# Designing a minibinder for the MGS-like domain of purH

The target is the MGS-like domain of the bifunctional purine biosynthesis protein purH from Dictyostelium discoideum.

Target sequence: MQALLSVYNKSGIVEFSKILSSKGFNLISTGGTAKSLVDNGLKVQQVSDVTEYPEMLDGRVKTLHPKIHGGLLARPELAHHQADLNKYNIKPISIVVVNLYPFVETVSKESTTLEEAIENIDIGGHTLIRASSKNFQNVLIIV

Starting binder sequence: GKKIKYDDIKNDEDLDKFMKQFKENNFKLAEKYFPGDDEESKKFKKAFKKFFDKGFPKLKEYIKFLKKLQ

Computed backbone of the complex, before any changes:
Amino acid sequence: MQALLSVYNKSGIVEFSKILSSKGFNLISTGGTAKSLVDNGLKVQQVSDVTEYPEMLDGRVKTLHPKIHGGLLARPELAHHQADLNKYNIKPISIVVVNLYPFVETVSKESTTLEEAIENIDIGGHTLIRASSKNFQNVLIIV
Amino acid sequence: GKKIKYDDIKNDEDLDKFMKQFKENNFKLAEKYFPGDDEESKKFKKAFKKFFDKGFPKLKEYIKFLKKLQ
């Protein structure tokens, strides 16, 4: 079983991830989250290793890939979903740990420019939450 | 009551129904993945509840915001 971890606020993430690993979950992570987990002795697969694409476009493209979203959206009770996962070598993601970047708080500051507001839109985090929420019956979502 | 999918959320009542379903299912999955009374399963469920209670209202506000953008 696979767990995807992508957090802005890393408080408690190492302890939580140690428990996931001890129960046999394979950990998938990115950036600073992945570094924190590895620095604490955890085996972590990079999202870029799963997708076979590096982070691109200043990090705007990290988790936007069929191997990530296919893992989040698959309904394992449906045989044709299982067939798609096998055909495209996609593994289900059972747990998603994601904090929401504080976009609303950030853009509410009176000094925030339009350009600053746009750059603070967390596309990856939003999309992970949206995909997981659509498939919430099969994906444990921790925010 | 009827179950509400994420895509069916049209108003605050729908959102409240969805969030109730989400909460119930999330706790069921937490128990499914970490059943039993071993120390690590107990630690996970306690940490999960603490994170969930803190993050759940924020997630509700976030989904409400996303629905306004559609």
């Amino acid at each position: 079983m696979q767990a995807l971890l992508s957090v802005y606020n890393k408080s408690g993430i190492v302890e939580f991830s140690k428990i996931l690993s001890s129960k046999g979950f394979n950990l998938i992570s990115t950036g600073g989250t992945a570094k924190s987990l590895v620095d604490n002795g955890l085996k972590v697969q990079q999202v870029s290793d799963v997708t076979e694409y590096p982070e691109m476009l200043d990090g705007r493209v990290k988790t936007l890939h069929p191997k990530i979203h296919g893992g989040l959206l698959a309904r394992p009770e449906l045989a044709h979903h299982q067939a798609d996962l096998n055909k495209y070598n996609i593994k289900p993601i059972s747990i998603v740990v994601v904090n929401l970047y504080p976009f609303v708080e950030t853009v509410s500051k009176e000094s925030t420019t339009l350009e600053e507001a746009i750059e603070n839109i967390d596309i990856g985090g939003h999309t992970l939450i949206r995909a997981s929420s659509k498939n919430f019956q099969n994906v444990l979502i921790i925010v | 009551g009827k179950k509400i999918k994420y895509d069916d959320i049209k108003n605050d009542e729908d959102l409240d129904k969805f969030m109730k379903q989400f909460k119930e299912n999330n706790f069921k999955l937490a128990e499914k993945y970490f059943p039993g009374d071993d120390e690590e399963s107990k630690k996970f469920k306690k940490a999960f509840k603490k994170f969930f209670d803190k993050g759940f209202p924020k997630l509700k506000e976030y989904i409400k915001f996303l629905k306004k953008l559609q």

All structures and binding outcomes here are computed predictions, not measurements.

## Design 1: Glu40Asp

With Glu40Asp, predicted binding stays about level with the starting binder, our first reference. Both side chains hydrogen-bond to target Ser22, so the shorter acid apparently reaches well enough. The edit is not kept.

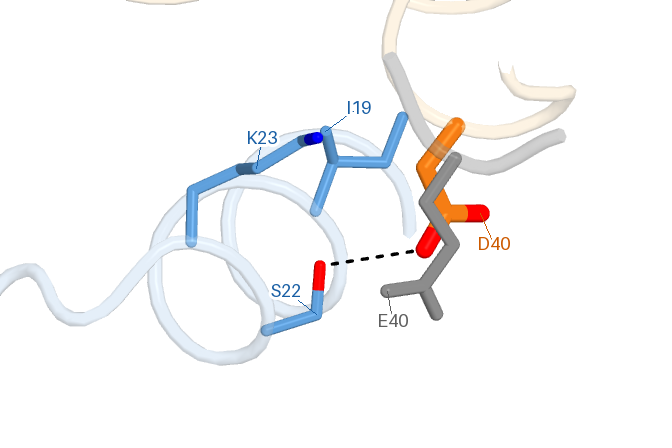
Glu40Asp beside target Ile19, Ser22 and Lys23, with the old side chain gray, the new one orange and target residues blue. The close-ups each come from a single predicted structure, whose polar contacts are dashed; the text counts only contacts that most of the models share.

## Design 2: Leu59Phe

For the Leu59Phe variant, the predicted strength of binding grows greatly. Leucine, in the binder's second helix, packs only against target Val143, whereas phenylalanine also reaches Ile129 and Ile141. The larger ring probably fills hydrophobic space that leucine leaves open. This design becomes the reference.

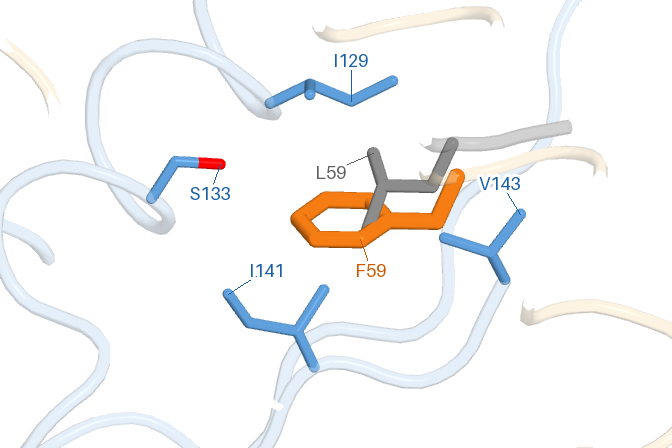
Leu59Phe with target Ile129, Ser133, Ile141 and Val143.

## Design 3: Leu29Ile and Tyr62Glu

Introducing Leu29Ile and Tyr62Glu lowers the predicted affinity. In the first helix, isoleucine retains target Asn138 and Leu140 but loses Val139. Glutamate at 62 trades a hydrogen bond to the backbone of target Leu100 for one to His126, and gives up packing on Asn99 and Val143. Both positions cover less surface, so either could be responsible. The reference stands.

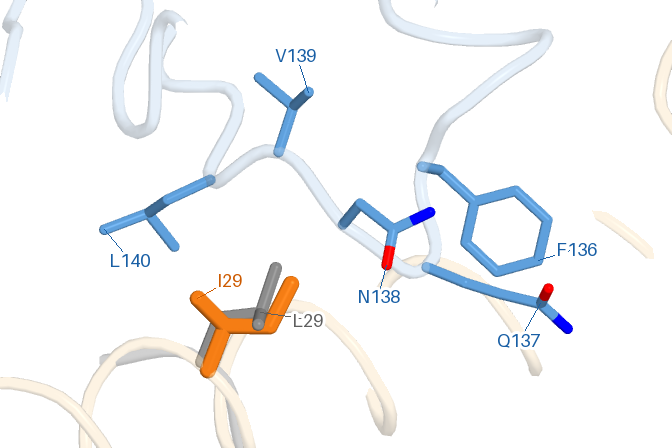
Leu29Ile beside the target stretch from Phe136 to Leu140.

## Design 4: Asp7Tyr

Asp7Tyr is predicted to be a much weaker binder than the reference. The aspartate, in the binder's opening loop, forms a salt bridge with target Lys134, which the uncharged tyrosine only grazes. Neighboring binder Tyr6 also loses its packing on target Arg130, Ser133 and Lys134, suggesting that the charge pair helps hold this loop in place. The aspartate stays.

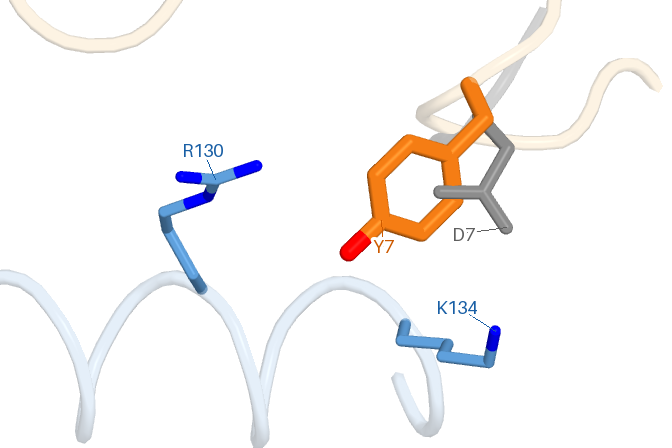
Asp7Tyr with target Arg130 and Lys134.

## Design 5: Phe22Glu

If Phe22Glu is made, binding is likely to be far poorer. This first-helix phenylalanine rests on target Ile141. Glutamate touches target Phe136 instead, and binder Phe18 loses its own contact with that ring. A carboxylate is costly to strip of water and probably suits this nonpolar patch badly. The edit is dropped.

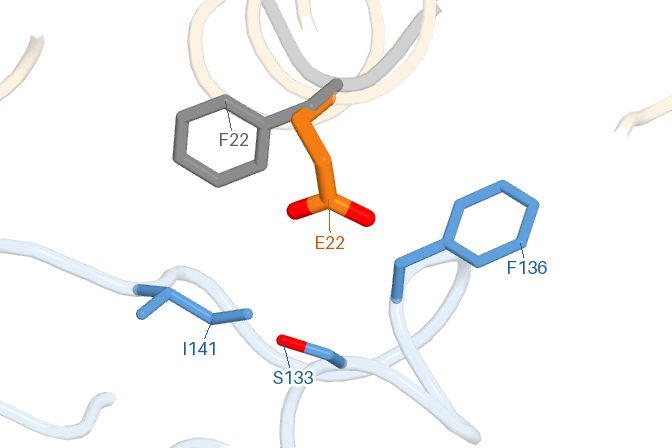
Phe22Glu with target Ser133, Phe136 and Ile141.

## Design 6: Leu66Tyr

In the modelled complex, the Leu66Tyr variant binds less favorably than the reference. Near the end of the second helix, leucine packs against target His126, Ile129 and Arg130. Tyrosine keeps only His126, to which it also hydrogen-bonds, and binder Phe59 slips off target Ile141. The new bond apparently fails to repay the lost packing, and leucine stays.

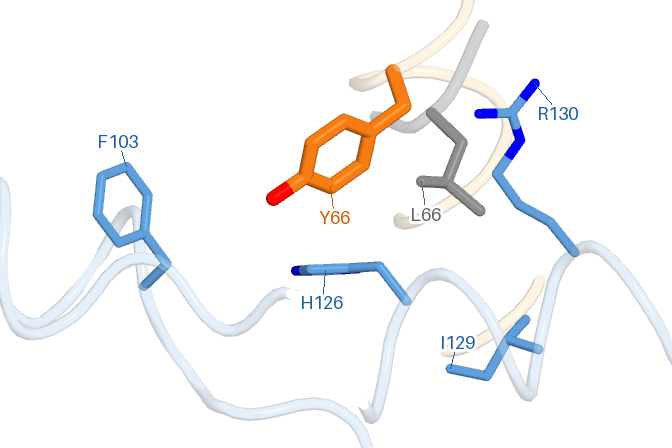
Leu66Tyr with target Phe103, His126, Ile129 and Arg130.

## Design 7: Phe59Ala

With Phe59Ala, predicted binding goes down sharply. Alanine still touches target Val143 but cannot reach Ile129 or Ile141. Both alanine and leucine miss these two residues and fare much worse than phenylalanine, which supports the idea that this site needs hydrophobic bulk. Phenylalanine stays.

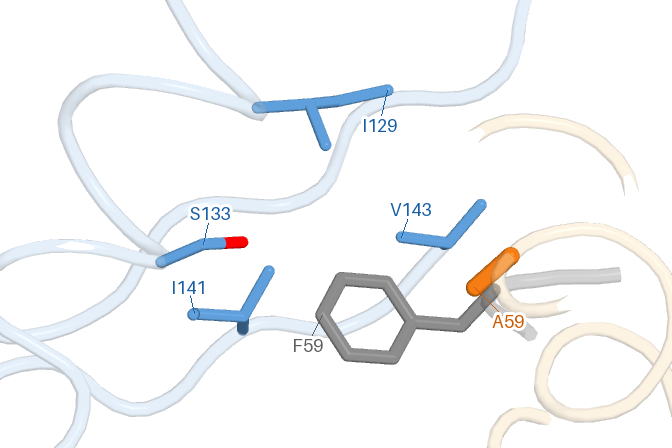
Phe59Ala with target Ile129, Ser133, Ile141 and Val143.

## Design 8: Lys5Met, Ala47Leu, Phe51Asp and Gln70Met

For the variant with Lys5Met, Ala47Leu, Phe51Asp and Gln70Met, the predicted strength of binding grows. Methionine at 5 packs on target Phe136, where lysine had no lasting contact. Leucine at 47 extends alanine's contact with target Phe16 to Glu15. Aspartate at 51 exchanges packing on target Gly12, Phe16 and Ile142 for a salt bridge with Lys10. Position 70 loses a faint contact with target Arg130.

Binder Lys43 also gains a salt bridge with target Glu15. New packing and charge pairing may both help, but no single edit can take the credit. All four enter the new reference.

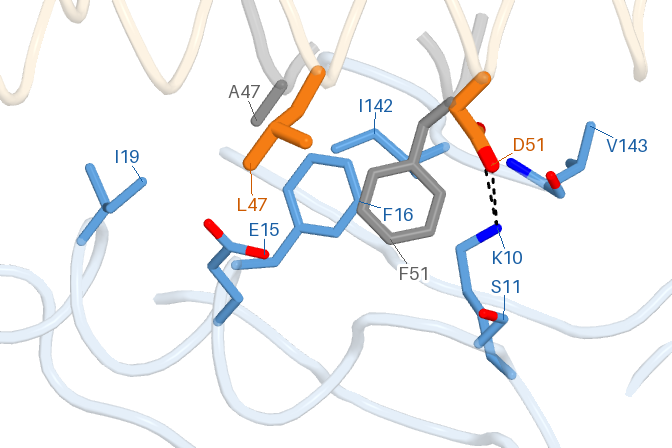
Phe51Asp and Ala47Leu near target Lys10, Glu15, Phe16 and Ile142.

## Design 9: Ser41His and Lys43Tyr

Introducing Ser41His and Lys43Tyr greatly lowers the predicted affinity. Serine at 41 hydrogen-bonds to target Lys23, while histidine finds no stable partner. Tyrosine at 43 still packs on target Ile19 but replaces the salt bridge to Glu15 with a hydrogen bond. Binder Asp51 also loses its bridge to target Lys10. These combined polar losses plausibly explain the drop, and neither edit is kept.

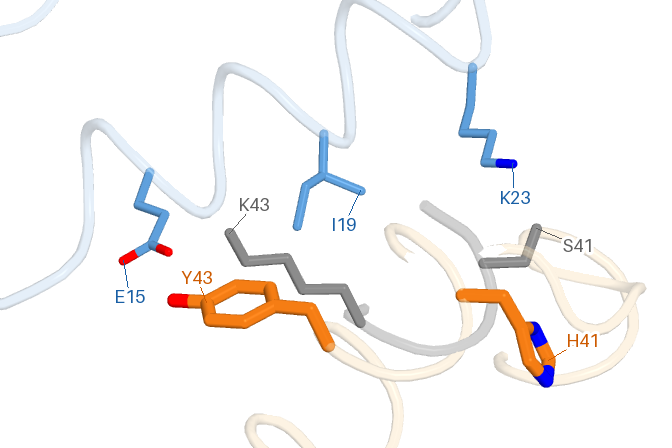
Lys43Tyr and Ser41His with target Glu15, Ile19 and Lys23.

## Design 10: Asp7Gln, Asp38Glu, Phe48Leu and Lys58Ala

The variant with Asp7Gln, Asp38Glu, Phe48Leu and Lys58Ala is predicted to be a much weaker binder than the reference. Neutral glutamine at 7 loses the salt bridge to target Lys134, and binder Tyr6 again loses packing. Leucine at 48 keeps target Ile142 but not Leu140. Glutamate at 38 preserves the bridge to target Lys23, and position 58 skims Leu100 either way. The echo of Asp7Tyr makes position 7 a suspect, though the smaller side chain at 48 may contribute. The reference stands.

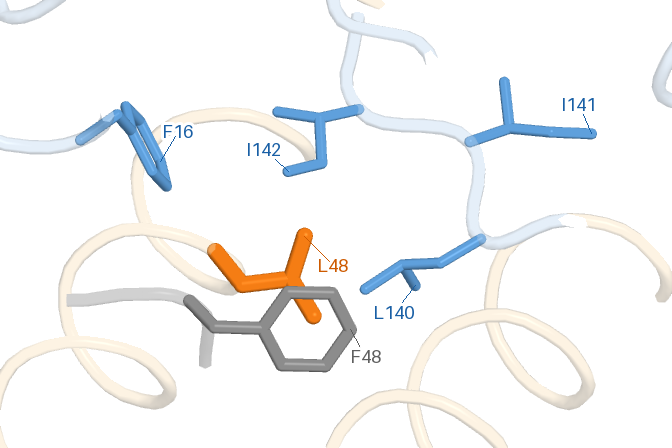
Phe48Leu with target Phe16, Leu140, Ile141 and Ile142.

## Design 11: Lys43Tyr and Lys58Phe

If Lys43Tyr and Lys58Phe are made, binding is likely to be poorer. Tyrosine packs on target Glu15 and Ile19 as lysine does, but again offers Glu15 a hydrogen bond in place of a salt bridge. Position 58 remains in only marginal contact with target Leu100. The lost charge pair is the likelier cause, although it is not tested alone. Both lysines stay.

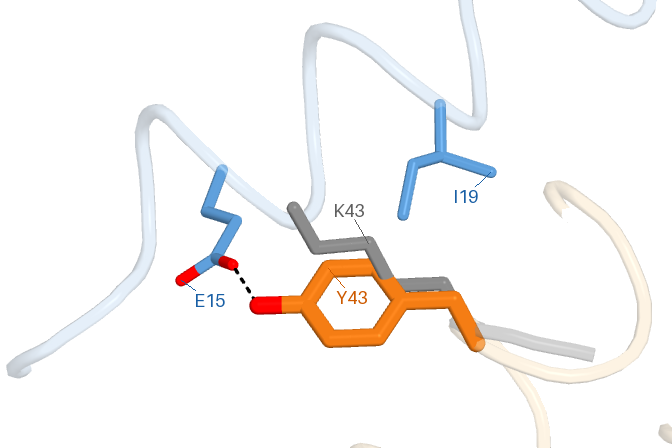
Lys43Tyr with target Glu15 and Ile19.

## Design 12: Phe44Leu and Leu66Asn

In the modelled complex, the variant with Phe44Leu and Leu66Asn binds far less favorably than the reference. Leucine at 44 keeps target Phe16 and Ile19 but falls short of Leu140. Asparagine at 66 only brushes target His126, where leucine packs on both His126 and Arg130. Binder Asp7 also switches from target Lys134 to Arg130. Thinner packing at both edited sites may be to blame, and neither edit is kept.

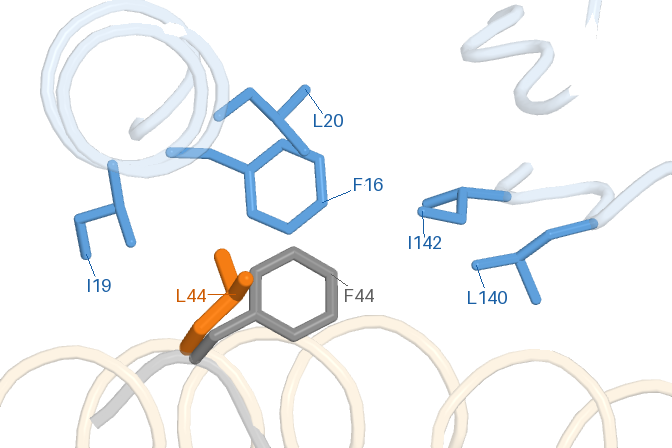
Phe44Leu with target Phe16, Ile19, Leu20, Leu140 and Ile142.

## Design 13: Phe22Tyr, Leu29Pro, Phe34Tyr and Asp38His

With Phe22Tyr, Leu29Pro, Phe34Tyr and Asp38His, predicted binding goes down sharply. The variant cannot be placed reliably on the target, so its contacts are unknown. In the reference, Phe22 packs on target Ile141, Leu29 on target Asn138 through Leu140, and Phe34 on target Ile19, Leu20, Lys23 and Ile95. Binder Asp38 pairs with target Lys23. Proline could disrupt the first helix, but the added hydroxyls or lost charge could also matter. The reference stands.

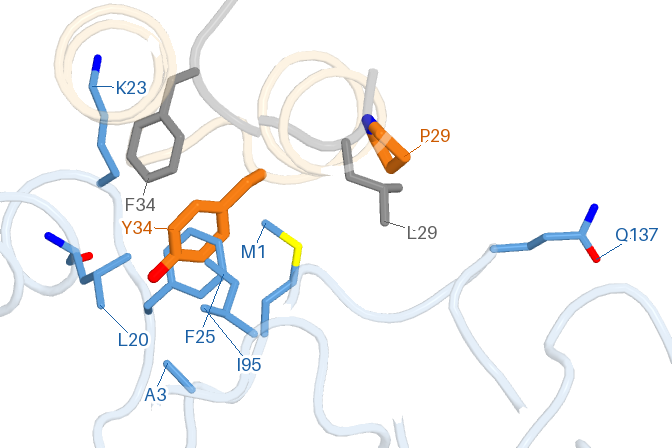
Phe34Tyr and Leu29Pro, with the variant laid onto the reference pose, near target Leu20, Lys23, Phe25, Ile95 and Gln137.

## Design 14: Met70Gln

For the Met70Gln variant, the predicted strength of binding persists. Methionine at the binder's C-terminus has no consistent target contact, and glutamine only grazes target Arg130. This reversal suggests that Gln70Met contributed little to design 8. Methionine stays.

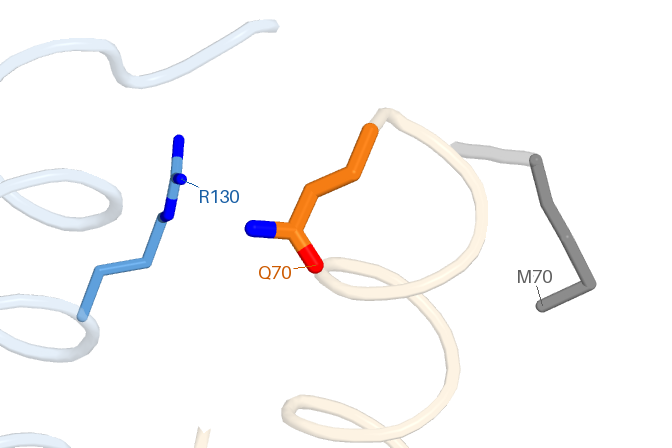
Met70Gln near target Arg130, with the old binder laid onto the new pose.

## Design 15: Ser41Asp and Gly55Asn

Introducing Ser41Asp and Gly55Asn raises the predicted affinity. Aspartate turns serine's hydrogen bond with target Lys23 into a salt bridge, while binder Asp38 loses its bridge to that lysine. Glycine at 55 hardly meets target Val143, but asparagine packs against it and hydrogen-bonds to its backbone. Either the relocated charge pair or the new backbone bond could supply the gain. Both edits enter the new reference.

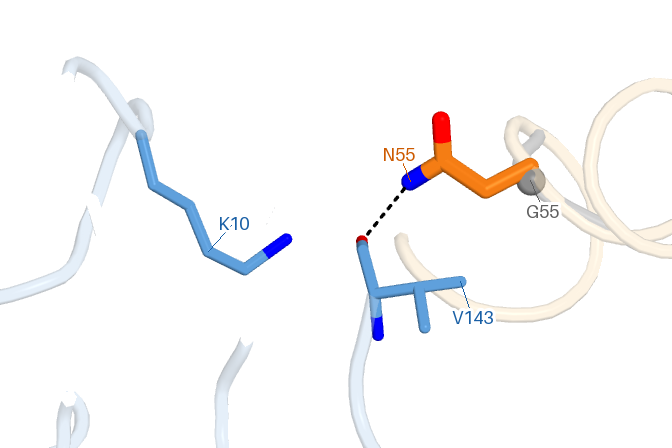
Gly55Asn with target Lys10 and Val143.

## Design 16: Phe22Asp, Asp51Glu, Tyr62Gln and Phe65Lys

The variant with Phe22Asp, Asp51Glu, Tyr62Gln and Phe65Lys is predicted to be a much weaker binder than the reference. No trustworthy binding position emerges, so only the old contacts can guide us. Binder Phe22 covers target Ile141, and binder Asp51 pairs with target Lys10. Tyr62 packs on target Leu100, His126 and Ile129, while Phe65 lightly meets target Phe103 and His126. Replacing three aromatic rings with polar groups probably removes too much packing, consistent with Phe22Glu. None of the edits is kept.

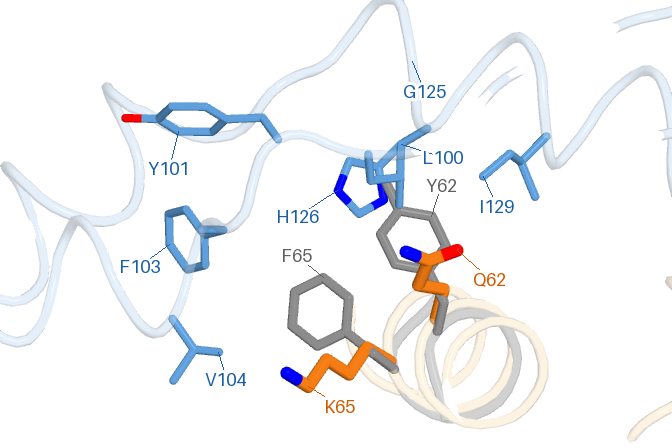
Tyr62Gln and Phe65Lys near target Leu100, Phe103, His126 and Ile129.

## Design 17: Met70Gln

If Met70Gln is made in the current reference, binding is likely to be comparable. This time neither side chain holds a contact with the target, again suggesting that the terminal position matters little. The reference is unchanged.

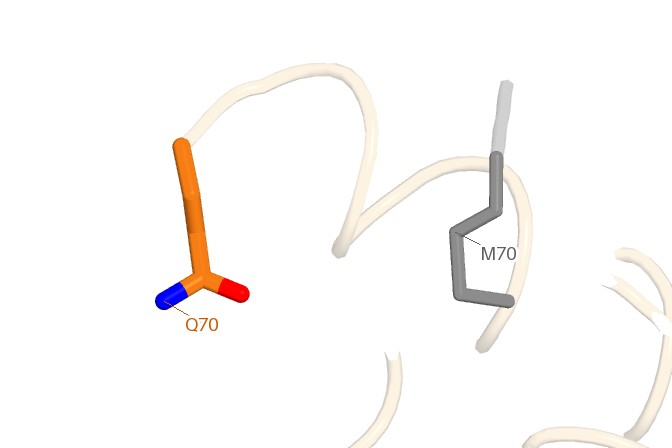
Met70Gln, with the old binder laid onto the new pose and no target residue near enough to draw.

## Design 18: Asn25Ala, Glu40Gln, Lys58His and Ile63Ser

In the modelled complex, the variant with Asn25Ala, Glu40Gln, Lys58His and Ile63Ser binds less favorably than the reference. Alanine at 25 keeps target Phe136. Glutamine at 40 keeps the hydrogen bond to target Ser22 and adds Ile19, while histidine at 58 trades a light touch on target Leu100 for packing on Val104. Serine at 63 loses faint contacts with target Ile129 and Ser133.

These direct changes do not clearly explain the decline. It may reflect binder Tyr62 and Leu66 losing packing on target His126 and Arg130, respectively. The edits are dropped.

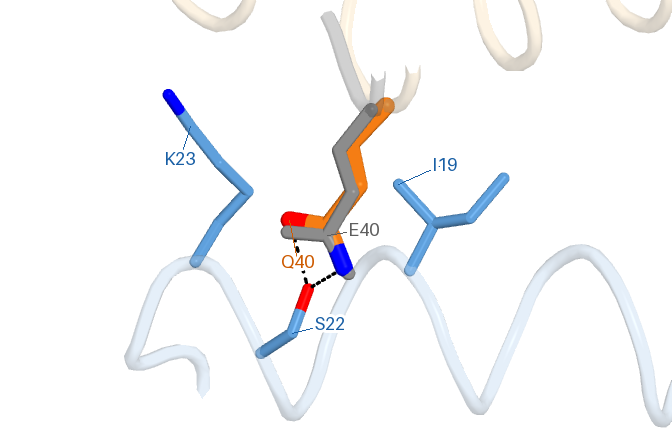
Glu40Gln with target Ile19, Ser22 and Lys23.

## Design 19: Tyr6Ala

With Tyr6Ala, predicted binding goes down sharply. Tyrosine packs against target Ser133 and Lys134, whereas alanine scarcely reaches Ser133. Binder Asp7 gains a salt bridge with target Arg130, but this apparently cannot replace the ring's broad surface. Tyrosine stays.

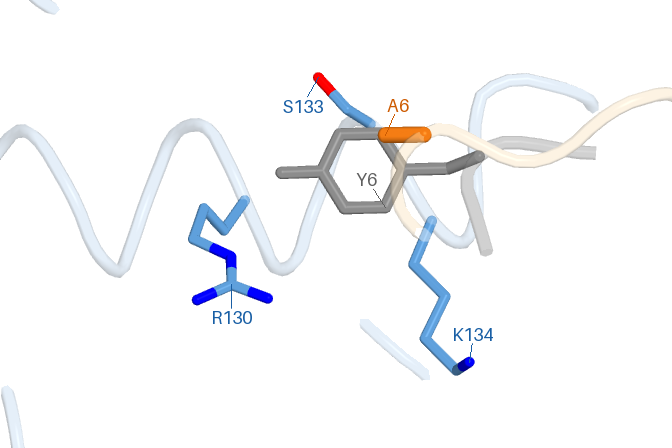
Tyr6Ala with target Arg130, Ser133 and Lys134.

## The best design

Design 15 is the best overall. It carries Lys5Met, Ser41Asp, Ala47Leu, Phe51Asp, Gly55Asn, Leu59Phe and Gln70Met, and is predicted to bind far better than the starting binder, with a confidently modelled interface.

Final binder sequence: GKKIMYDDIKNDEDLDKFMKQFKENNFKLAEKYFPGDDEEDKKFKKLFKKDFDKNFPKFKEYIKFLKKLM

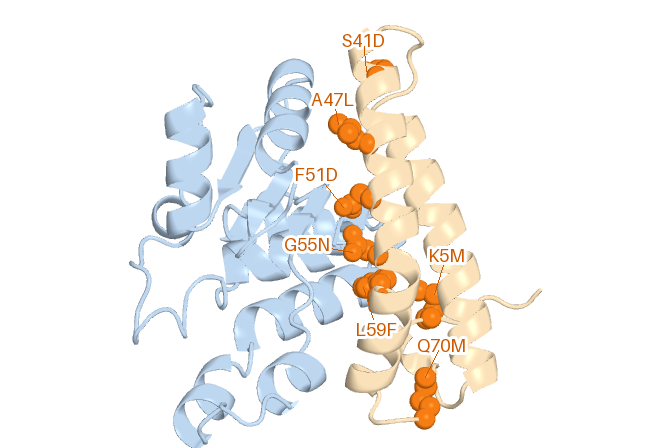
The whole final complex, with the target pale blue, the binder pale orange and side chains that differ from the start as orange spheres.

## What this target wants from a binder

The predictions favor large hydrophobic side chains over the target's Leu140 to Val143 segment and nearby Ile129. Single edits support phenylalanine at binder positions 22 and 59, along with leucine at 66 against target His126 and Arg130. In the opening loop, they favor the Tyr6 ring against target Ser133 and Lys134, and the negative charge of Asp7 paired with that lysine.

Evidence from grouped edits is less certain. It favors keeping binder Leu29, Phe44, Phe48 and Tyr62 for packing, with Met5 on target Phe136 and Leu47 on target Phe16. It also favors complementary charges, with binder Asp41, Lys43 and Asp51 facing target Lys23, Glu15 and Lys10, respectively, and a hydrogen bond from binder Asn55 to the target's Val143 backbone.

Binder position 40 tolerates either acid, and position 70 either methionine or glutamine. The predictions argue against shrinking the aromatic anchors, placing an acid at 22, removing the charge at 7 or probably 43, and trading broad packing for a hydrogen bond at 66.